# An antibody Fv against a Pantoea type III secretion protein

A glutamine sits midway along a helix of this Pantoea type III secretion protein, its polar amide surrounded by alanine, valine and leucine. The Fv variants below address this largely helical site. All structures are computed, and each verdict rests on a prediction about the interface rather than on a measured affinity.

Target sequence: MREINQTEISAVSGAGLTEFIGNVNDALTQVSALFDNTVKSLAESTVIQDEIALSYKAFGLSVAKTLLSAFSGFLAKLAA

Starting Fv: VH: EVTLKESGPALVKPTQTLTLTCTFSGFSLSDDYVFAGWIRQPPGKALEWLANINAKDIKRYNPSLKNRLTISKDTSKNQVVLTMTNMDPVDTATYYCARIDAGAIDVWGQGTMVTVSS VL: DIQMTQSPSSLSASVGDRVTITCLASEDVGFLLAWYQQKPGKAPKLLIYAIDFLESGVPSRFSGSGSGTDYTLTISSLQPEDFATYYCQQSIQSPFTFGGGTKVEIK

A model of the two together, with the target as the first chain:
């Protein structure tokens, strides 16, 4: 996830801002799909070592998904 | 089983417009998580991403080709279409249709070779 | 744009060797890093997605690792059918760029 500051947001044109918002939403979509796939794999696993590894991945993905969702919501407010 | 099949001309003259169609089988393009896209590969060279379209019809283009590319989809026909204007011999490449899921191209078409020459 | 730099551009190795291919991103790509295998005259095939998830049907000798900007594809015991070119790709930010490829030749 790329960090962005308030100065960069203020300088972005309407067309440039729309594309940047799209990039954030695309990343959110792909991370959400990956999270759902990981949870599905965890539910289907019967090997304890795999369950531990998948749980770690699911946790990390849930954090990333939450941060992207919050950032997407912030950008939507900024563009409104 | 999901399959993708590219169709379009094998030979295009310089300045003409290329139109490629990809037909999806075994999968609906209306899935909320899934993007469709196009990749090309000039002979002997690396893969180059061209364009993606998501379930909500949001489109992304390679900025080096942005003014030349249009991607669209027709969910009723389960097809994705790429249009590339002002073709040039350097655009000679194999063009692949792609399904993107969970951040990766999990299904590729077999590819269609497009040659641009007089 | 996120630049993906693969190294080496080519390598030769013997059957049974451990092979390591590196992909360096110009920016953090998070979890959205994939590896593809392409044999001559064929479409690419997904091997690894999300850094280290093995795609269904891919042999367990393939593995991925890395974080931030540094990523690695490893083949633990090279087989004759692994002669191919390997590509990394990031999908965090459009344009969704590929590495330049690594050609693996079997001695």
């Amino acid at each position: 996830m790329r960090e962005i500051n308030q100065t960069e947001i203020s300088a972005v044109s309407g067309a440039g801002l729309t594309e940047f918002i799209g990039n954030v939403n695309d990343a959110l979509t792909q991370v959400s799909a990956l999270f759902d796939n990981t949870v599905k794999s965890l539910a289907e696993s019967t090997v304890i070592q795999d369950e531990i590894a998948l749980s770690y991945k699911a946790f990390g993905l849930s954090v990333a998904k939450t941060l992207l969702s919050a950032f997407s919501g912030f950008l939507a407010k900024l563009a409104a | 089983e999901v399959t993708l099949k590219e169709s379009g001309p094998a030979l295009v003259k310089p300045t003409q417009t290329l139109t490629l169609t990809c037909t999806f089988s075994g999968f609906s393009l209306s899935d909320d998580y899934v993007f469709a896209g196009w990749i090309r590969q000039p002979p002997g060279k690396a893969l180059e991403w061209l364009a993606n379209i998501n379930a909500k019809d949001i489109k992304r283009y390679n900025p080096s080709l942005k003014n030349r590319l249009t991607i669209s989809k027709d969910t009723s026909k389960n097809q994705v279409v790429l249009t590339m204007t002002n073709m040039d011999p350097v655009d000679t490449a194999t063009y692949y249709c792609a399904r993107i899921d969970a951040g990766a191209i999990d299904v590729w078409g077999q590819g269609t070779m497009v040659t641009v020459s007089s | 744009d996120i630049q993906m730099t693969q190294s080496p551009s080519s390598l030769s190795a013997s059957v049974g060797d451990r092979v390591t291919i590196t992909c360096l991103a110009s920016e953090d790509v998070g979890f959205l890093l994939a590896w593809y295998q392409q044999k001559p005259g064929k479409a690419p095939k997904l091997l690894i997605y999300a850094i280290d998830f093995l795609e269904s049907g891919v042999p367990s000798r393939f593995s991925g690792s890395g974080s931030g900007t540094d990523y690695t594809l490893t083949i633990s015991s090279l087989q004759p059918e692994d002669f191919a070119t390997y590509y990394c790709q990031q999908s965090i930010q459009s344009p969704f760029t590929f590495g330049g490829g690594t050609k693996v030749e079997i001695k």

Numbering is sequential along each chain. Binder residues are marked VH or VL, and all others belong to the target.

## CDR-L2 and CDR-H3 around Leu34

The first variant carries VL p.Phe53Tyr. The starting Fv cannot be placed reliably on the target, so the phenylalanine's contacts are unknown. The change is predicted to improve binding and gives the new running best. The tyrosine lies against Leu34 and Lys57 and hydrogen-bonds to Thr38, suggesting that its hydroxyl helps fix the loop in place.

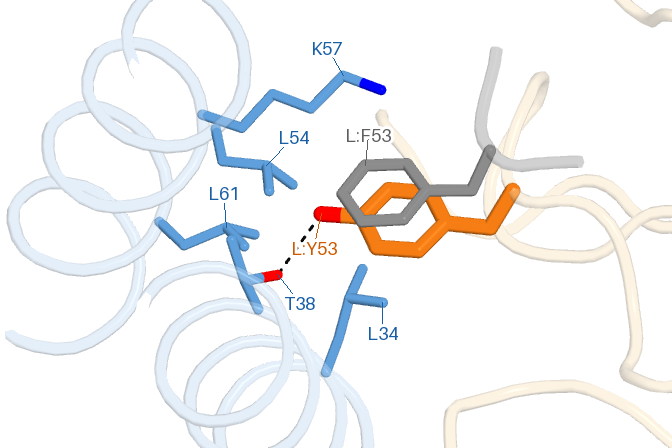
VL p.Phe53Tyr, with the old side chain in gray, the new one in orange, and target Leu34, Thr38, Leu54, Lys57 and Leu61 in blue. Here and below, any dashes link polar atoms that lie close in one sampled model; a bond that most other predictions lack is treated as absent in the text.

VH p.Ala102Gln lengthens a residue that touches Ala33 and Leu34 and makes a backbone hydrogen bond to Gln30. Predicted binding is greatly improved, and the change is kept. Glutamine preserves those contacts and also reaches Asn37, where added packing and a hydrogen bond probably explain the gain. Elsewhere, VL Phe31 meets Gly60.

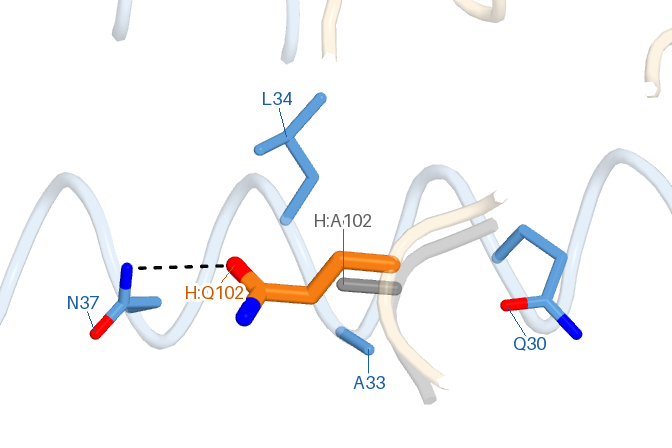
VH p.Ala102Gln with target Gln30, Ala33, Leu34 and Asn37.

VL p.Tyr53Trp enlarges the ring that contacts Leu34, Lys57 and Thr38. This is predicted to be damaging, so tyrosine stays. Tryptophan rests against Thr38, Leu54 and Lys57 but gives up Leu34 and the hydrogen bond. Since phenylalanine also ranks below tyrosine, the hydroxyl seems to matter more than ring size.

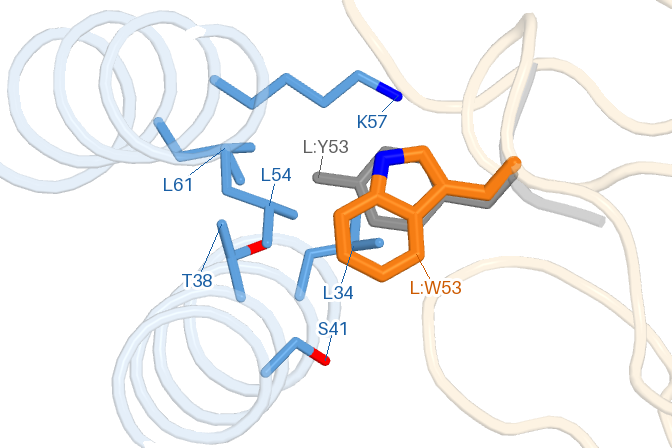
VL p.Tyr53Trp among target Leu34, Thr38, Leu54 and Lys57.

## CDR-L3 near Asn23

VL p.Gln93Asp puts an acid in place of a glutamine that leans on Asn23. Predicted binding is essentially unchanged, and the running best stands. Aspartate hydrogen-bonds to Asn23, but VL Ser94 loses its backbone bond to that residue and VH Arg60 its salt bridge to Glu19, which may cancel the gain.

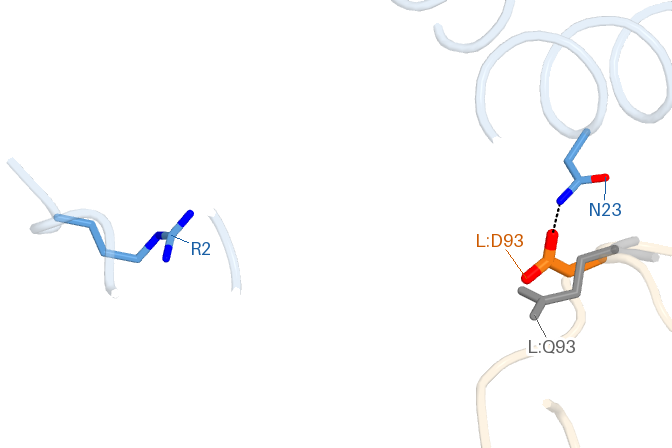
VL p.Gln93Asp with target Arg2 and Asn23.

VL p.Ile92Val trims a side chain that only grazes Asn23 and Ala27. The change is predicted to be harmless but is not adopted. Valine still brushes Asn23, while VL Phe31 leaves Gly60. The missing carbon apparently contributes little in this pose.

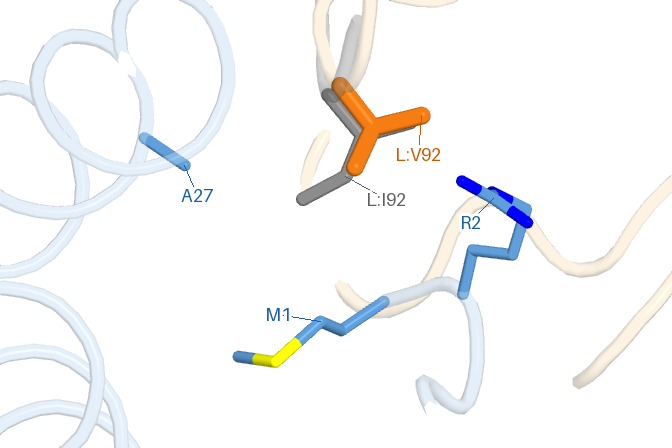
VL p.Ile92Val with target Met1, Arg2 and Ala27.

## CDR-H1 and CDR-H3 over Ala33

VH p.Tyr33Asp removes a ring that covers target Ala33 and hydrogen-bonds to Asp36. It is predicted to be tolerated, without displacing the running best. Aspartate makes only a glancing contact with Thr29, and VL Tyr53 slips off Leu34. The contacts do not explain why these losses cost so little.

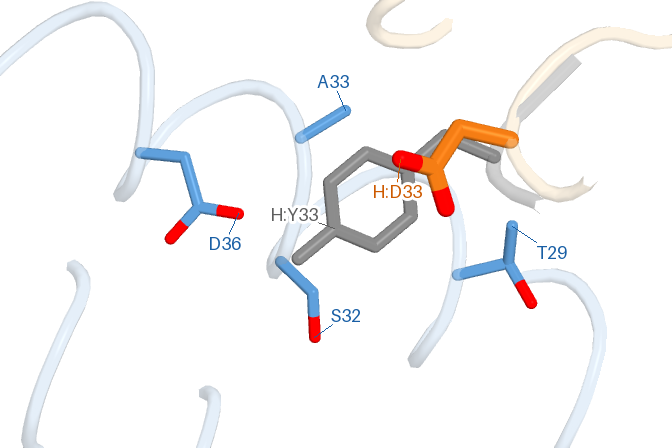
VH p.Tyr33Asp beside target Thr29, Ser32, Ala33 and Asp36.

VH p.Tyr33Arg replaces the same tyrosine, the partner of Ala33 and Asp36, with a positive residue. Predicted binding stays about level, and tyrosine is retained. Arginine keeps the Ala33 contact but not the bond to Asp36. With both charges accepted, this position appears permissive.

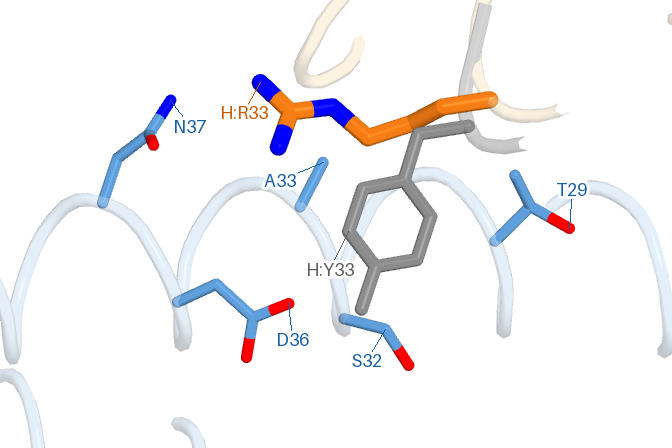
VH p.Tyr33Arg beside target Ser32, Ala33, Asp36 and Asn37.

In VH p.Asp101Tyr, the outgoing aspartate has only faint contact with Gln30 and Ala33. The variant is predicted to boost binding and becomes the running best. Tyrosine settles on Ala33 and hydrogen-bonds to Asn37, although VL Tyr53 loses Leu34. As at VH 102, the likely benefit is a side chain long enough to bond with Asn37.

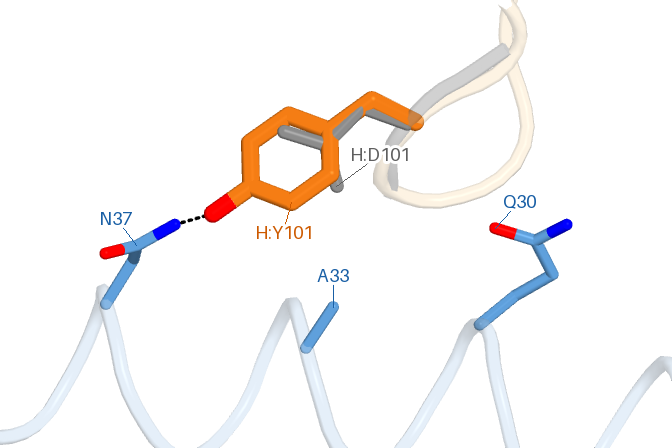
VH p.Asp101Tyr with target Gln30, Ala33 and Asn37.

## The loops facing Asn23, Asp26 and the Leu61 helix

VL p.Gln93Ser shortens the glutamine resting on Asn23. The effect on binding is predicted to be neutral, and glutamine remains. Serine hydrogen-bonds to Asn23, as aspartate does, so trading packing for a polar contact seems an even exchange here.

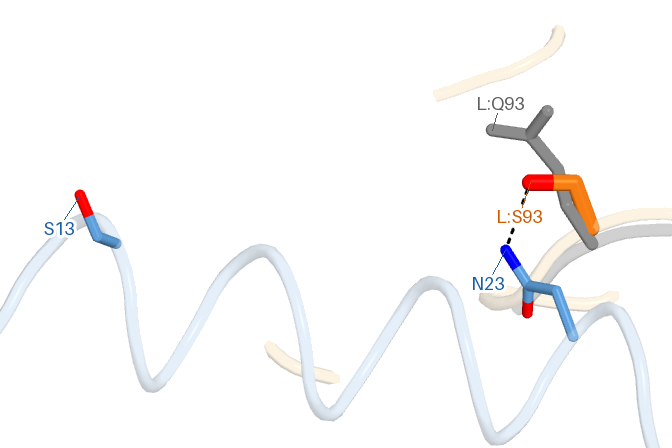
VL p.Gln93Ser with target Ser13 and Asn23.

The next variant pairs VH p.Ile58Glu with VL p.Gly30Leu, at positions that make no consistent contact with the target. Together they are predicted to be advantageous, and both are carried forward. VL Leu30 reaches Leu68, whereas VH Glu58 lies near the like charge of Asp26. VH Asn54 gains a hydrogen bond to Asp26, and VH Arg60 lets go of Glu19. VH Tyr33 shifts its packing from Asp36 to Thr29 and adds a backbone bond to Gln30. The hydrophobic contact between the leucines is a plausible benefit, but neither change is tested alone, so neither can take the credit.

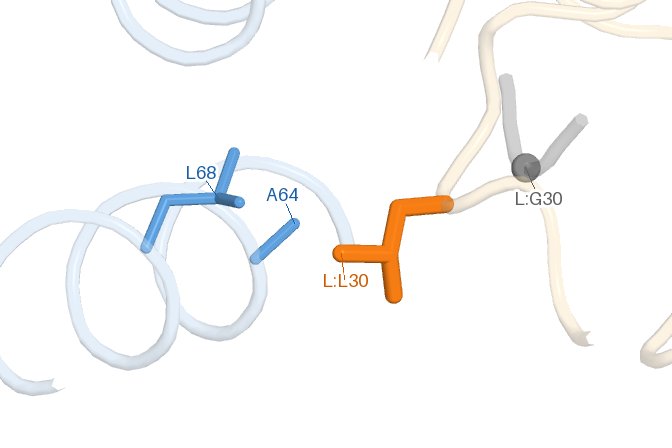
VL p.Gly30Leu with target Ala64 and Leu68.

VH p.Phe35His swaps a ring lying across Asp26, Thr29 and Gln30 for a smaller, polar one. The swap is predicted to be tolerated, and the running best is unaltered. Histidine still touches Asp26 and now hydrogen-bonds to Gln30, perhaps making up for the reduced packing.

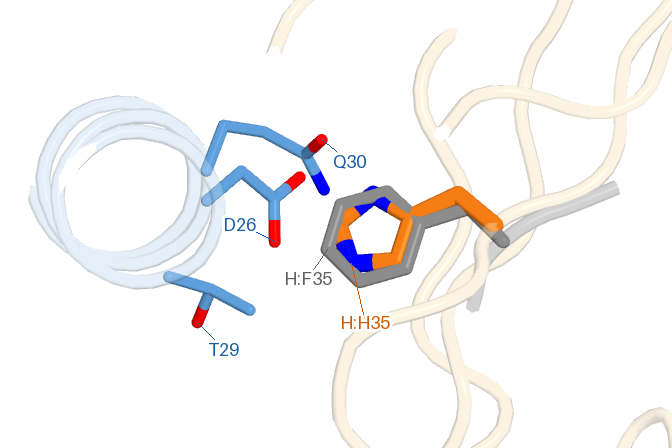
VH p.Phe35His against target Asp26, Thr29 and Gln30.

VL p.Ser94His replaces a serine hydrogen-bonded to Asn23. Predicted binding hardly moves, so serine stays. Histidine packs against and bonds with both Asn23 and Asp26. However, VH Asn54 loses its bond to Asp26 and VH Arg60 its bond to the Gly22 backbone, so the new contacts may merely replace old ones.

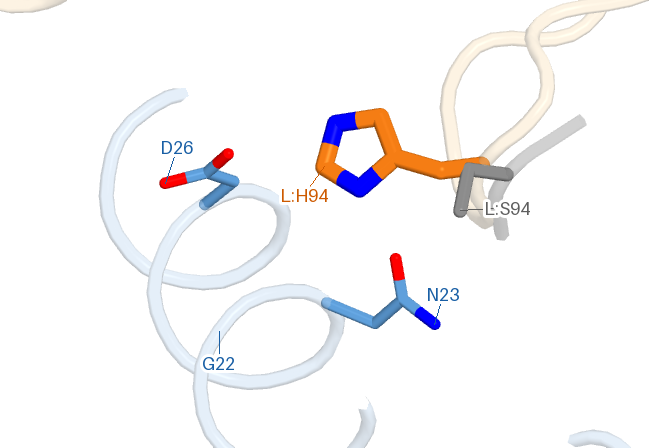
VL p.Ser94His with target Gly22, Asn23 and Asp26.

VL p.Phe31Asn exchanges a ring spanning Lys57, Gly60, Leu61 and Ala64 for a short amide. This is predicted to impair binding and is set aside. Asparagine retains only Leu61, and the losses elsewhere include VL Leu32 packing with Gln30 and the VL Ala50 backbone bond to Lys57. The small Gly60 and Ala64 probably leave a flat, nonpolar patch that a ring covers well.

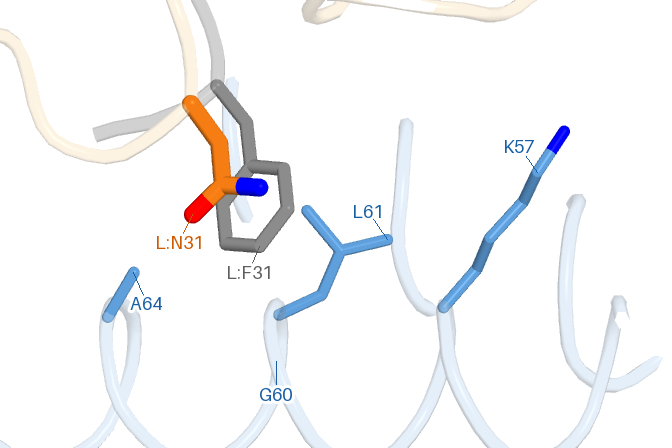
VL p.Phe31Asn against target Lys57, Gly60, Leu61 and Ala64.

VH p.Arg60His alters an arginine that touches Gly22, bonds to its backbone and forms a salt bridge with Asp26. The change is predicted to be harmless, though it is not taken up. Histidine instead nestles against Glu19, Gly22 and Asn23, and VL Ser94 gains a backbone bond to Asn23. The salt bridge therefore looks replaceable.

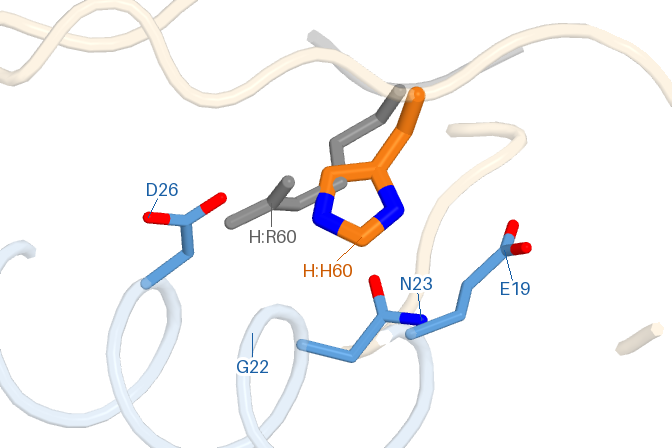
VH p.Arg60His with target Glu19, Gly22, Asn23 and Asp26.

## The loops around Gln30 and Leu34

VH p.Gly103Gln comes together with VL p.Gln93Val. The glycine makes a backbone hydrogen bond to Gln30, while VL Gln93 by now only skims Arg2 and Phe20. Predicted binding is reduced, and neither change is kept. VH Gln103 holds the backbone bond and adds packing with Gln30, and VL Val93 finds no stable partner. Despite some gains elsewhere, VL Leu30 loses Leu68, and VL Phe31 loses Lys57 and Gly60. Bulk at VH 103 may shift the Fv against the target, but the effects of the two changes cannot be separated.

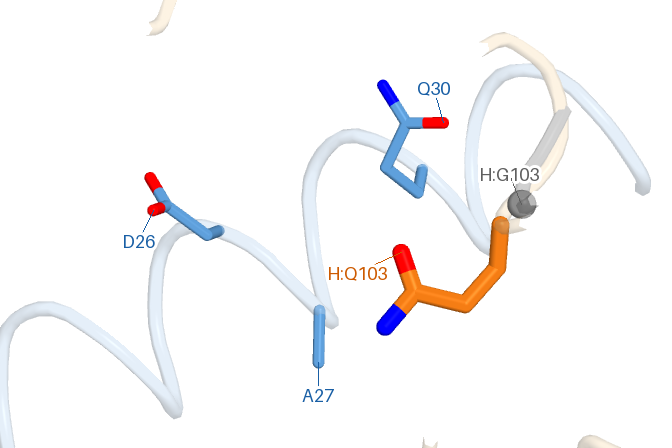
VH p.Gly103Gln with target Asp26, Ala27 and Gln30.

VL p.Ala50Glu introduces an acid where alanine touches Leu34 and makes a backbone hydrogen bond to Lys57. It is predicted to diminish binding sharply, and alanine stays. Glutamate lies against Leu34 and Leu61, with neither the backbone bond nor a salt bridge to Lys57. The bonds from VH Tyr101 to Asn37 and VH Tyr33 to Gln30 also disappear. Burying a larger, charged group between leucines is probably costly and may disturb the wider interface.

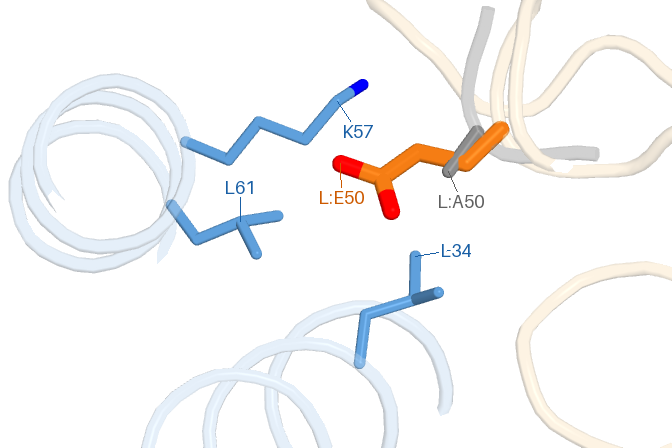
VL p.Ala50Glu among target Leu34, Lys57 and Leu61.

## The interface as a whole

The best design overall combines VH p.Ile58Glu, p.Asp101Tyr and p.Ala102Gln with VL p.Gly30Leu and p.Phe53Tyr. Its predicted binding is greatly improved over the start, and its interface is modelled with confidence.

Final Fv: VH: EVTLKESGPALVKPTQTLTLTCTFSGFSLSDDYVFAGWIRQPPGKALEWLANINAKDEKRYNPSLKNRLTISKDTSKNQVVLTMTNMDPVDTATYYCARIYQGAIDVWGQGTMVTVSS VL: DIQMTQSPSSLSASVGDRVTITCLASEDVLFLLAWYQQKPGKAPKLLIYAIDYLESGVPSRFSGSGSGTDYTLTISSLQPEDFATYYCQQSIQSPFTFGGGTKVEIK

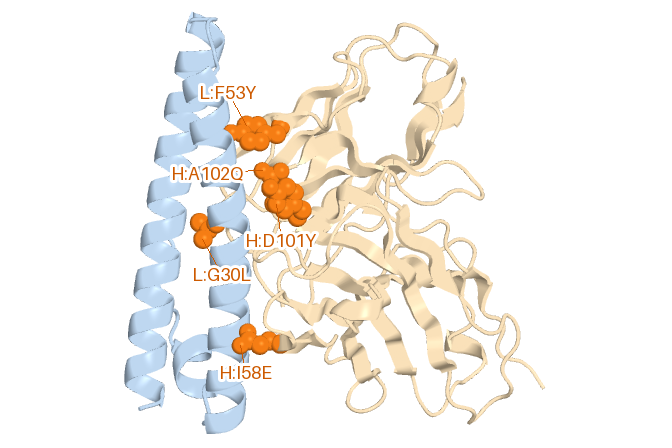
The final complex, with the target in pale blue, the binder in pale orange and side chains that differ from the start as orange spheres.

Along the Gln30 helix, the predictions favor backbone hydrogen bonds to Gln30 from VH 102 and 103, together with long, uncharged side chains that can hydrogen-bond: VH Gln102 and VH Tyr101 for Asn37, and VL Tyr53 for Thr38. Toward Leu61, they favor an aromatic ring at VL 31 and a small nonpolar residue at VL 50. VL Leu30 extends that surface to Leu68, though it is supported only in combination with VH Glu58.

VH 33, 35 and 60 and VL 92 to 94 accept the single changes tried, with no clear predicted gain. The predictions argue against glutamate at VL 50 above all, and also against a short polar residue at VL 31 and rings without a hydroxyl at VL 53. Less certainly, they favor keeping glycine at VH 103.